Substitutions in a nanobody against a DUF2591 domain-containing protein

Target, a DUF2591 domain-containing protein from Paraburkholderia fungorum: MDAFIDCLIYLDVPAAEMTTVHVSPNETLEIQVGVGLKVAAVYKTLDGWIADPDCAYWYGREGDTRYIWASAEPGGLLFCGRVESSLWSGWLTVLCARLSLVLGREVHDAEM

Starting nanobody, numbered sequentially along the chain: QVQLVESGGGLVQAGGSLRLSCGASGTGVSIIYMGWYRQASGKQRELVASITSSGKTQYADSVKGRFTISRDNAKNTVYLQMNSLKPEDTAVYYCKALILSGGRYAFYWGQGTQVTVSS

Backbone model:
């Protein structure tokens, strides 16, 4: 069991990357699913997912021994929590990989 | 260069109140996330309270109902109102903020402010 750490990262998936709908009378209708829907689908695949109507949670909620939550902010996706260091490293790696896959681009720490 | 400036620490008797402030210096800066952390002597730093630009707040169980985090976007300042202080609240309090400045996002730490609660 490794040490618990305060987890905090901001990923470069801004709200402005939201829904784009293209409709043409003579072309195949293409509906791009909004970033929010793609992100929500990924969230549910991550270990520890907790269905909650108000917020995305993993492993627990604020006040619990282990928890991660997410908040969609205008410039990106904020993830906050407290879990073991090795859990955070693995969880974050999977999160970024799955987000990158569904979005068709690399998702980075916005600080970089 | 962006700097976080903490203020409001000091010595107070148990049961008293203090209000901490953390302001971001510079023009064109925005605080996206701010957390207050504290570190008592010989202990690990711990999250006390946080607030996001979307308004989500979080509190450590040990301070719920006594501390309130709030923000003033016009002043780029976040506050921690600390009521019913206990000797166990004695620590150095740090702010950590995610700041947008010049089109870039970065996390910054303040230098810390001492809070001492006497019994």
């Amino acid at each position: 069991m490794d040490a618990f750490i305060d987890c905090l990262i901001y990923l470069d998936v801004p709200a402005a990357e939201m829904t784009t709908v293209h409709v043409s009378p003579n072309e195949t209708l293409e509906i791009q699913v909004g970033v929010g829907l793609k992100v929500a689908a990924v969230y549910k695949t991550l270990d520890g997912w907790i269905a909650d109507p108000d917020c995305a949670y993993w492993y627990g909620r604020e006040g619990d021994t282990r928890y991660i939550w997410a908040s969609a902010e205008p410039g990106g996706l904020l993830f906050c929590g407290r879990v073991e260091s090795s859990l955070w490293s693995g969880w974050l790696t999977v999160l970024c990989a799955r987000l990158s896959l569904v979005l068709g681009r690399e998702v980075h720490d916005a600080e970089m | 260069q962006v700097q976080l400036v903490e203020s409001g620490g000091g010595l107070v008797q148990a049961g008293g109140s203090l209000r901490l402030s953390c302001g971001a210096s510079g023009t064109g800066v925005s605080i996206i996330y701010m957390g207050w952390y504290r570190q008592a002597s010989g202990k690990q730093r711990e999250l006390v309270a946080s607030i996001t630009s979307s308004g989500k707040t979080q509190y450590a169980d040990s301070v719920k109902g006594r501390f309130t985090i709030s923000r003033d976007n016009a002043k780029n300042t976040v506050y921690l109102q600390m009521n019913s202080l206990k000797p166990e609240d004695t620590a150095v309090y740090y702010c950590k903020a995610l700041i947008l400045s010049g089109g870039r996002y970065a996390f910054y730490w303040g230098q810390g402010t001492q809070v001492t609660v006497s019994s």

All structures and binding outcomes here are computer predictions, not measurements.

Design 1. Q: Suppose the binder carried Ile32→Tyr in CDR1 and Lys56→Asp in CDR2. Would it be a poorer predicted binder than the starting design?
A: Yes, a far poorer one, with no reliable pose. Ile32 originally rests against target Tyr10 and Glu73, while Lys56 lies along target Cys55 and Trp69 and forms a salt bridge with Glu62. Aspartate could repel that glutamate, though the bulkier tyrosine may also contribute. The starting design remains the working design.

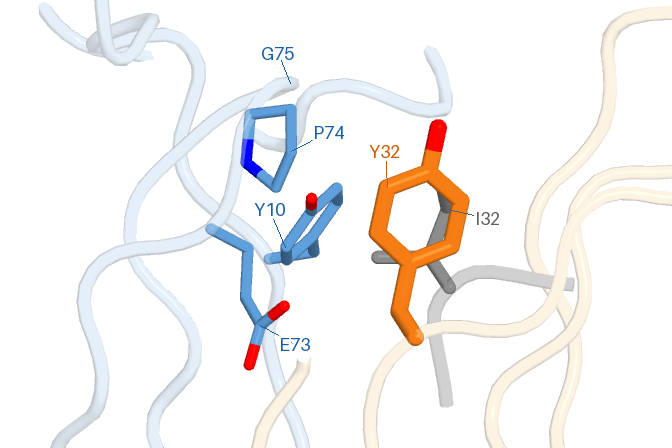
Ile32→Tyr near target Tyr10 and Glu73, with the old side chain gray, the new one orange and target residues blue. The close-ups each come from a single predicted structure, whose polar contacts are dashed; the text follows the consensus of the predictions, so the two can differ.

Design 2. Q: Assess whether Ser50→Asp and Ser54→Ala, both in CDR2, damage predicted binding.
A: They do; modelled binding suffers badly and the pose becomes uncertain. Ser50 only grazes target Trp69, but Ser54 hydrogen-bonds to target Glu73 through side chain and backbone. Losing that hydroxyl, or placing a charge beside the tryptophan, could be responsible. Neither substitution is kept.

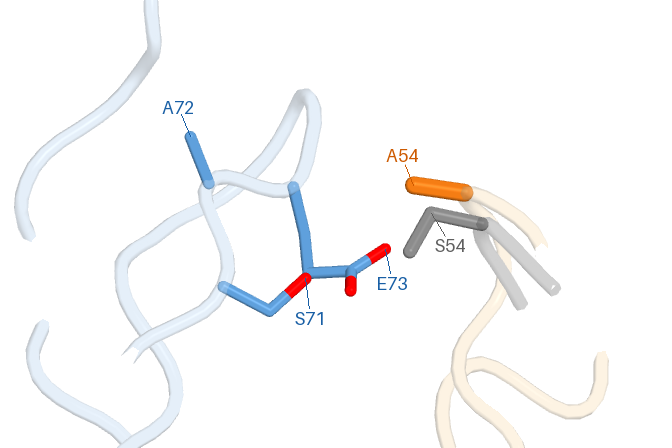
Ser54→Ala near target Ser71, Ala72 and Glu73.

Design 3. Q: Do Lys56→Arg in CDR2 and Phe107→Trp in CDR3 give better predicted affinity than the working design has?
A: Yes, better predicted affinity. Arg56 retains lysine's contacts and adds hydrogen bonds to target Tyr57 and the Ala70 backbone, as suits its broad guanidinium group. Trp107 preserves the contact with target Leu8 and the backbone hydrogen bond to Glu111, and its larger ring also reaches Leu78. Either could supply the gain, and both enter the working design.

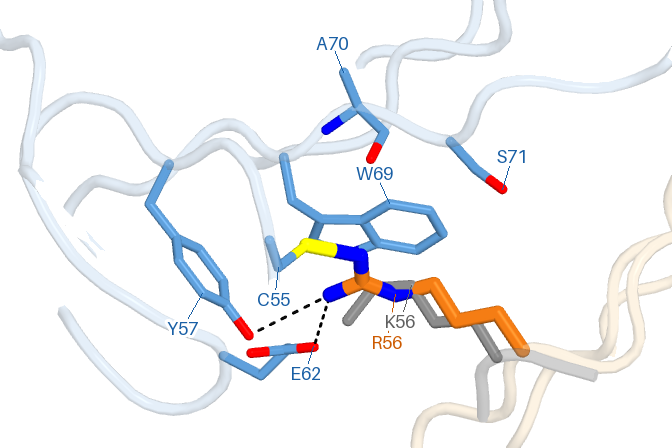
Lys56→Arg among target Tyr57, Glu62, Trp69 and Ala70.

Design 4. Q: Suppose Ser50→Asn were present in CDR2. Would the nanobody be expected to bind more poorly?
A: No, it is expected to bind far better. Ser50 has no stable target contact in the working design, and Asn50 merely brushes target Trp69 and Cys80. Meanwhile, binder Tyr33 loses target Cys80, and binder Arg56 loses target Cys55 and Ala70. These contacts do not explain the gain. Asn50 is carried forward.

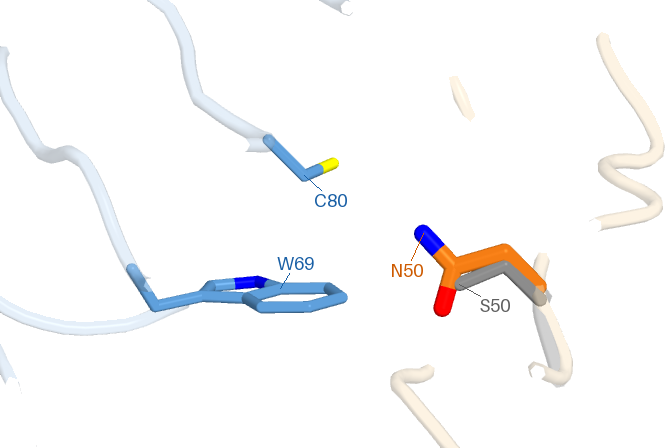
Ser50→Asn beside target Trp69 and Cys80.

Design 5. Q: Assess whether Thr52→Val in CDR2 and Ala106→Ile in CDR3 damage modelled binding.
A: They do; predicted binding suffers greatly. Valine keeps threonine's contacts with target Trp69 and Leu78 but cannot hydrogen-bond to Glu73. Binder Ser54 also loses hydrogen bonds to target Ser71 and Glu73, while position 106 stays at the fringe of target Glu111. Disrupted polar contacts may outweigh the packing gained elsewhere. Both substitutions are dropped.

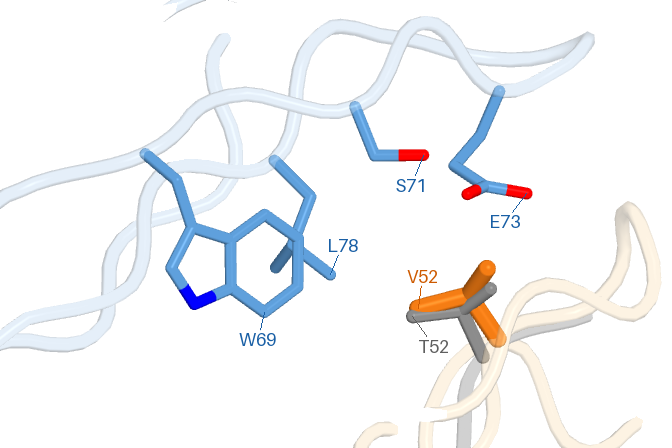
Thr52→Val among target Trp69, Ser71, Glu73 and Leu78.

Design 6. Q: Do Ser53→Tyr in CDR2 and Tyr105→Trp in CDR3 improve predicted affinity over the working design?
A: No, predicted affinity is far poorer, and no dependable pose emerges. In the working design, Ser53 hydrogen-bonds to target Glu73, and Tyr105 sits against target Tyr10 and Ala110. Either larger replacement might crowd its site. Neither is kept.

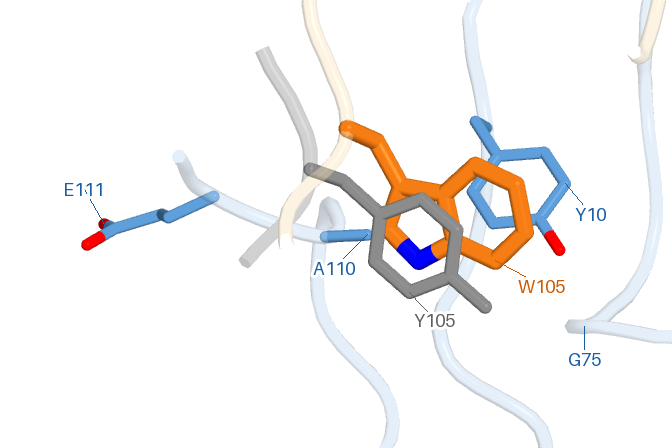
Tyr105→Trp near target Tyr10, Ala110 and Glu111.

Design 7. Q: Suppose CDR2 carried Thr52→Ser and Ser54→Gln. Would predicted binding be poorer?
A: Yes, far poorer predicted binding, with the nanobody's placement uncertain. Thr52 and Ser54 both hydrogen-bond to target Glu73. Serine at 52 keeps the hydroxyl but lacks a methyl group that may help it fit against target Trp69 and Leu78, and glutamine may be too long to replace Ser54. The working design stands.

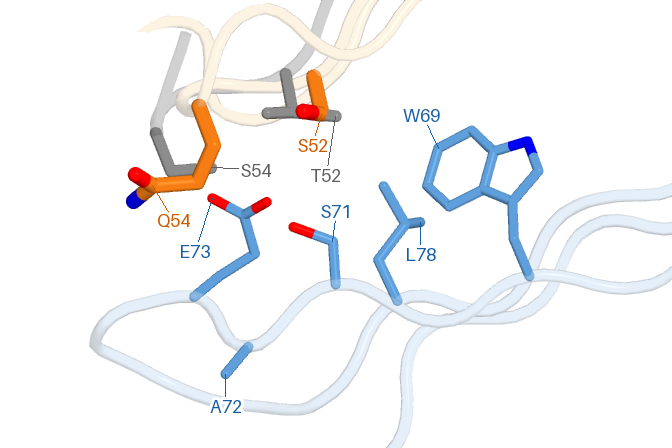
Ser54→Gln and Thr52→Ser near target Trp69, Ser71, Glu73 and Leu78.

Design 8. Q: Assess whether Asn50→His in CDR2 and Tyr105→His in CDR3 damage predicted binding.
A: They do; modelled binding falls sharply. His50 presses more closely on target Trp69 and Cys80. His105 gives up target Ala110 but gains hydrogen bonds to Tyr10 and the backbones of Pro74 and Glu111. However, binder Ile32 leaves target Tyr10, and binder Ser54 loses its bond to target Ser71 and its backbone bond to Glu73. The new contacts may come at the expense of the overall fit. Both are discarded.

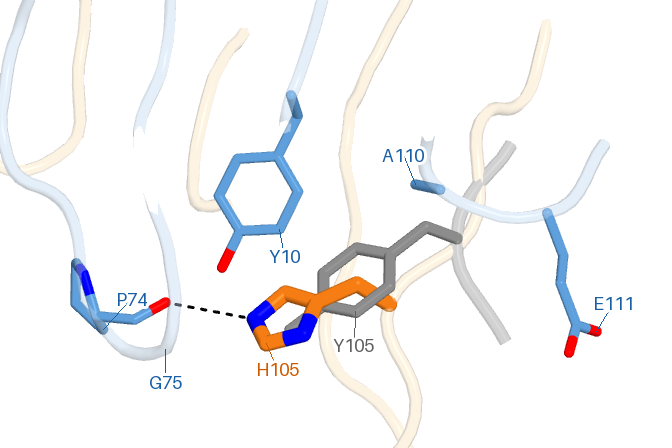
Tyr105→His among target Tyr10, Pro74, Ala110 and Glu111.

Design 9. Q: Do Tyr33→Ile in CDR1 and Arg56→Gln in CDR2 give better predicted affinity than the working design has?
A: No, much poorer predicted affinity, without a trustworthy pose. Tyr33 covers target Leu8 and Leu78, which the shorter isoleucine may struggle to span. Neutral glutamine cannot reproduce Arg56's salt bridge with target Glu62. Either loss could matter, and neither substitution is kept.

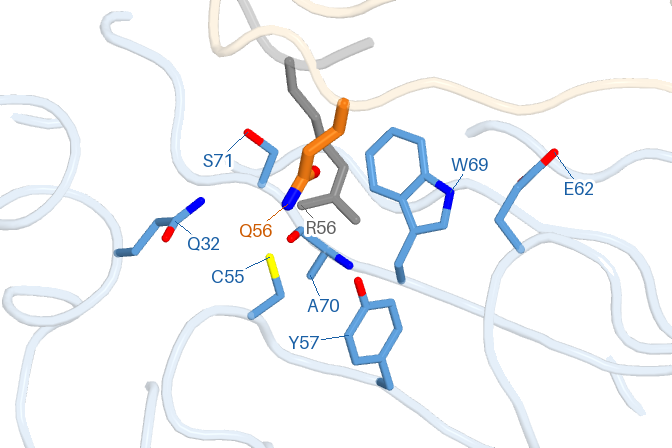
Arg56→Gln near target Tyr57, Glu62 and Trp69.

Design 10. Q: Suppose Thr52→Val were present alone in CDR2. Would this be a poorer binder in the predictions?
A: Yes, a far poorer predicted binder. Valine still contacts target Trp69 and Leu78, but the hydrogen bond to Glu73 disappears, as does binder Ser54's bond to target Ser71. Because valine closely matches threonine in shape, the missing hydroxyl is the likely cause. Thr52 stays.

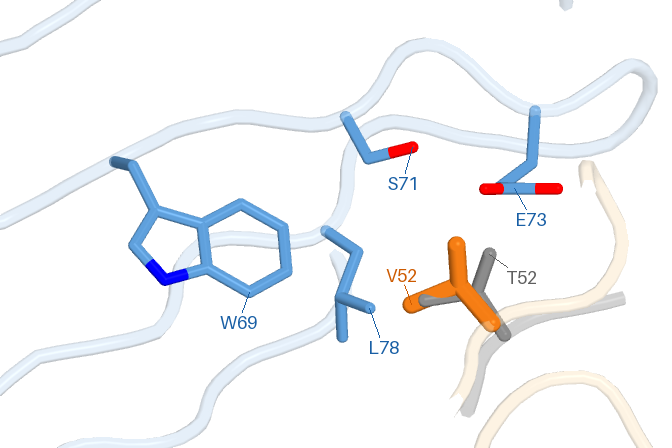
Thr52→Val beside target Trp69, Glu73 and Leu78.

Design 11. Q: Assess whether Ser53→Ile and Arg56→Lys, both in CDR2, damage predicted binding.
A: They do; predicted binding suffers. Ile53 leans on target Glu73 instead of hydrogen-bonding to it. Lys56 keeps target Trp69 but exchanges the Tyr57 hydrogen bond and Glu62 salt bridge for a bond to Ser71. Binder Gln58 also trades its hydrogen bonds with target Tyr67 and Trp69 for one with Glu62. This rearrangement may explain the decline, and the pair is dropped.

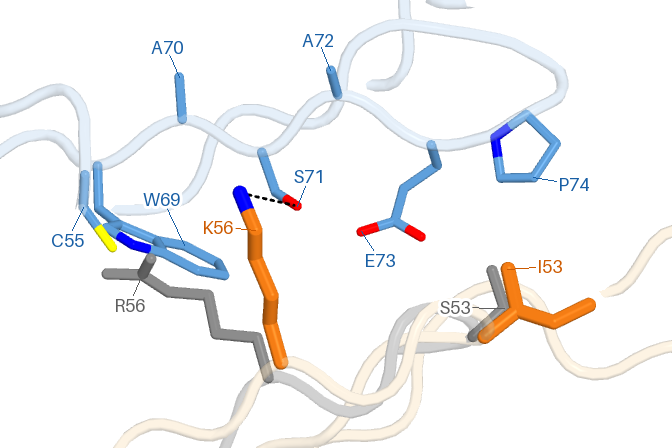
Arg56→Lys and Ser53→Ile near target Trp69, Ser71 and Glu73.

Design 12. Q: Do Ser53→Ile and Thr57→Ile in CDR2 give better predicted affinity than the working design has?
A: Yes, better predicted affinity. Ile53 again replaces a hydrogen bond to target Glu73 with nonpolar contact, while binder position 57 has no lasting target contact before or after. The contacts do not show which substitution helps, but the result suggests that Lys56 was the liability in design 11. Both isoleucines join the working design.

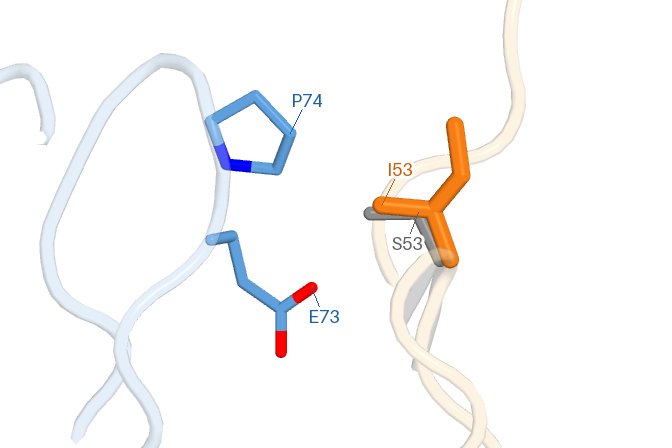
Ser53→Ile beside target Glu73 and Pro74.

Design 13. Q: Suppose Thr52→Ser in CDR2 and Trp107→Leu in CDR3 were present. Would modelled binding be poorer?
A: Yes, far poorer modelled binding, and the pose is unresolved. Trp107 in the working design spans target Leu8, Ile9 and Leu78, a patch that leucine would probably cover less fully. Ser52 might also hold target Glu73 less steadily than threonine does, so the blame cannot be assigned. Neither is kept.

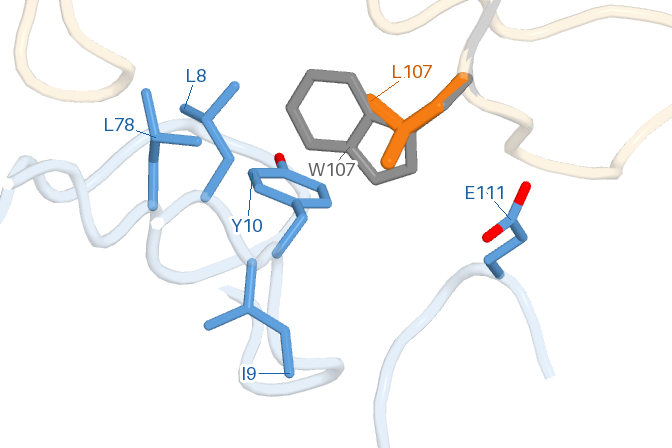
Trp107→Leu, overlaid on the earlier design's pose, near target Leu8, Ile9 and Leu78.

Design 14. Q: Assess whether Ser54→Lys and Gln58→His in CDR2 damage predicted binding.
A: They do; predicted binding suffers severely, with no convincing pose. Lysine complements target Glu73 in charge but may be too long to copy Ser54's close hydrogen bonding. Histidine's rigid ring may miss the bonds that Gln58 makes to target Tyr67 and Trp69. The working design is unchanged.

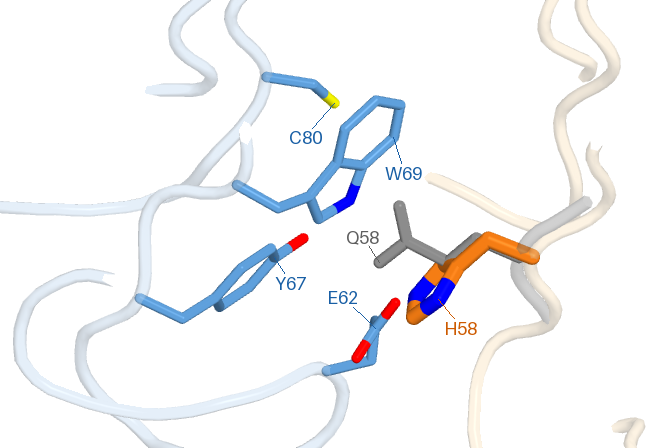
Gln58→His, overlaid on the earlier design's pose, near target Glu62, Tyr67 and Trp69.

Design 15. Q: Do Ile53→Met in CDR2 and Ala106→Leu in CDR3 improve predicted affinity over the working design?
A: No, predicted affinity is about equal. Met53 makes lighter contact with target Glu73 than isoleucine does, while Leu106 makes fuller contact with target Glu111 than alanine does. The effects may be small or may cancel. Neither is carried forward.

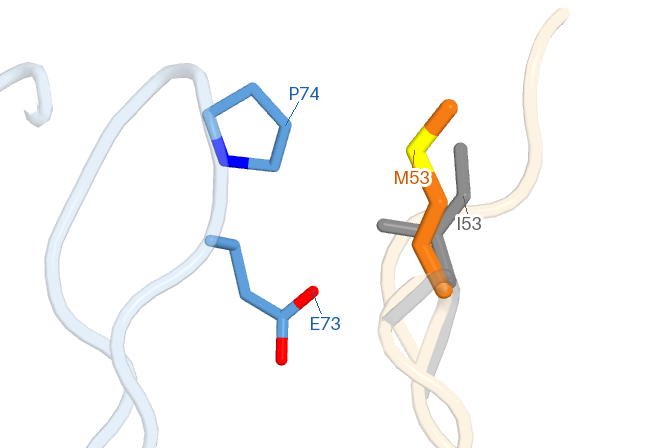
Ile53→Met beside target Glu73 and Pro74.

Design 16. Q: Suppose Arg56→Lys in CDR2 and Trp107→Phe in CDR3 were present. Would the nanobody be a poorer predicted binder?
A: Yes, a far poorer one. Lys56 keeps target Glu62 and Trp69 but loses the hydrogen bond to Tyr57. Phe107 keeps target Leu8 and Glu111 but no longer reaches Ile9 or Leu78. This reversal of design 3 supports the larger pair without separating their contributions. Arg56 and Trp107 stay.

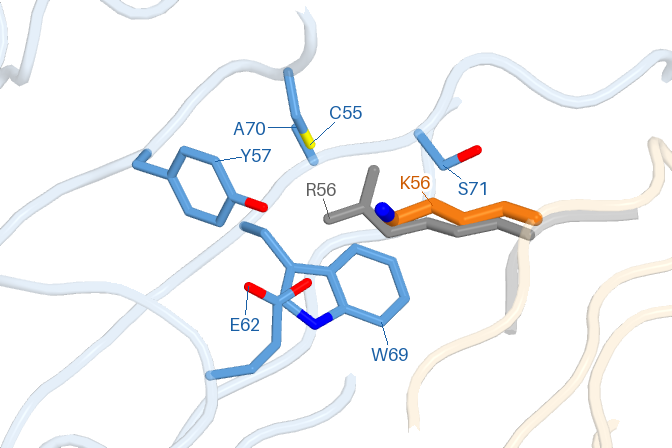
Arg56→Lys among target Tyr57, Glu62 and Trp69.

Design 17. Q: Assess whether Gln58→Arg in CDR2 damages modelled binding.
A: It does; predicted binding suffers. Arg58 gives up glutamine's hydrogen bonds to target Tyr67 and Trp69 and engages Tyr57, Glu62 and the Trp69 ring. Binder Arg56 loses those same partners, so the arginines appear to compete for one site. Gln58 stays.

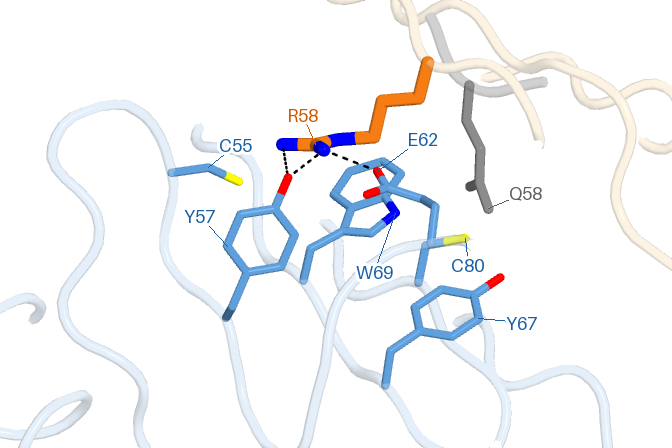
Gln58→Arg among target Tyr57, Glu62, Tyr67 and Trp69.

The best design overall is design 12, which carries Ser50→Asn, Ser53→Ile, Lys56→Arg, Thr57→Ile and Phe107→Trp. It is predicted to bind far better than the starting nanobody, and its interface is modelled with confidence.

Final sequence: QVQLVESGGGLVQAGGSLRLSCGASGTGVSIIYMGWYRQASGKQRELVANITISGRIQYADSVKGRFTISRDNAKNTVYLQMNSLKPEDTAVYYCKALILSGGRYAWYWGQGTQVTVSS

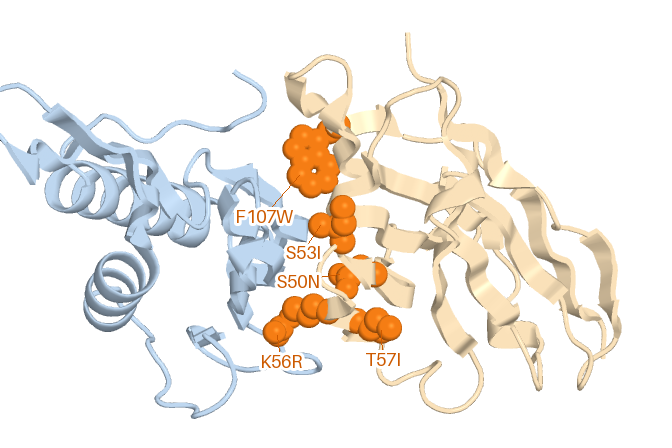
The whole final complex, with the target pale blue, the binder pale orange and side chains that differ from the start as orange spheres.

The predictions favor a binder whose CDR2 holds target Glu73 with small hydroxyl-bearing side chains, Thr52 and Ser54, with the evidence clearest for Thr52. They favor Arg56 against target Tyr57, Glu62 and Trp69, and neutral Gln58 hydrogen-bonding to target Tyr67 and Trp69. Binder Asn50 gives a large predicted gain that its contacts do not explain, while Ile53 and Ile57 are supported only as a pair.

The target's hydrophobic strand residues appear to want broad aromatic cover, with binder Tyr33 and Trp107 over Leu8 and Leu78. Binder Ile32, Leu98 and Tyr105 gather around target Tyr10.

The predictions argue against valine at binder position 52 and a competing arginine at 58. Replacing Ser54, Tyr105 or Arg56, or shrinking Tyr33 or Trp107, also looks risky, although each was tested only alongside another substitution.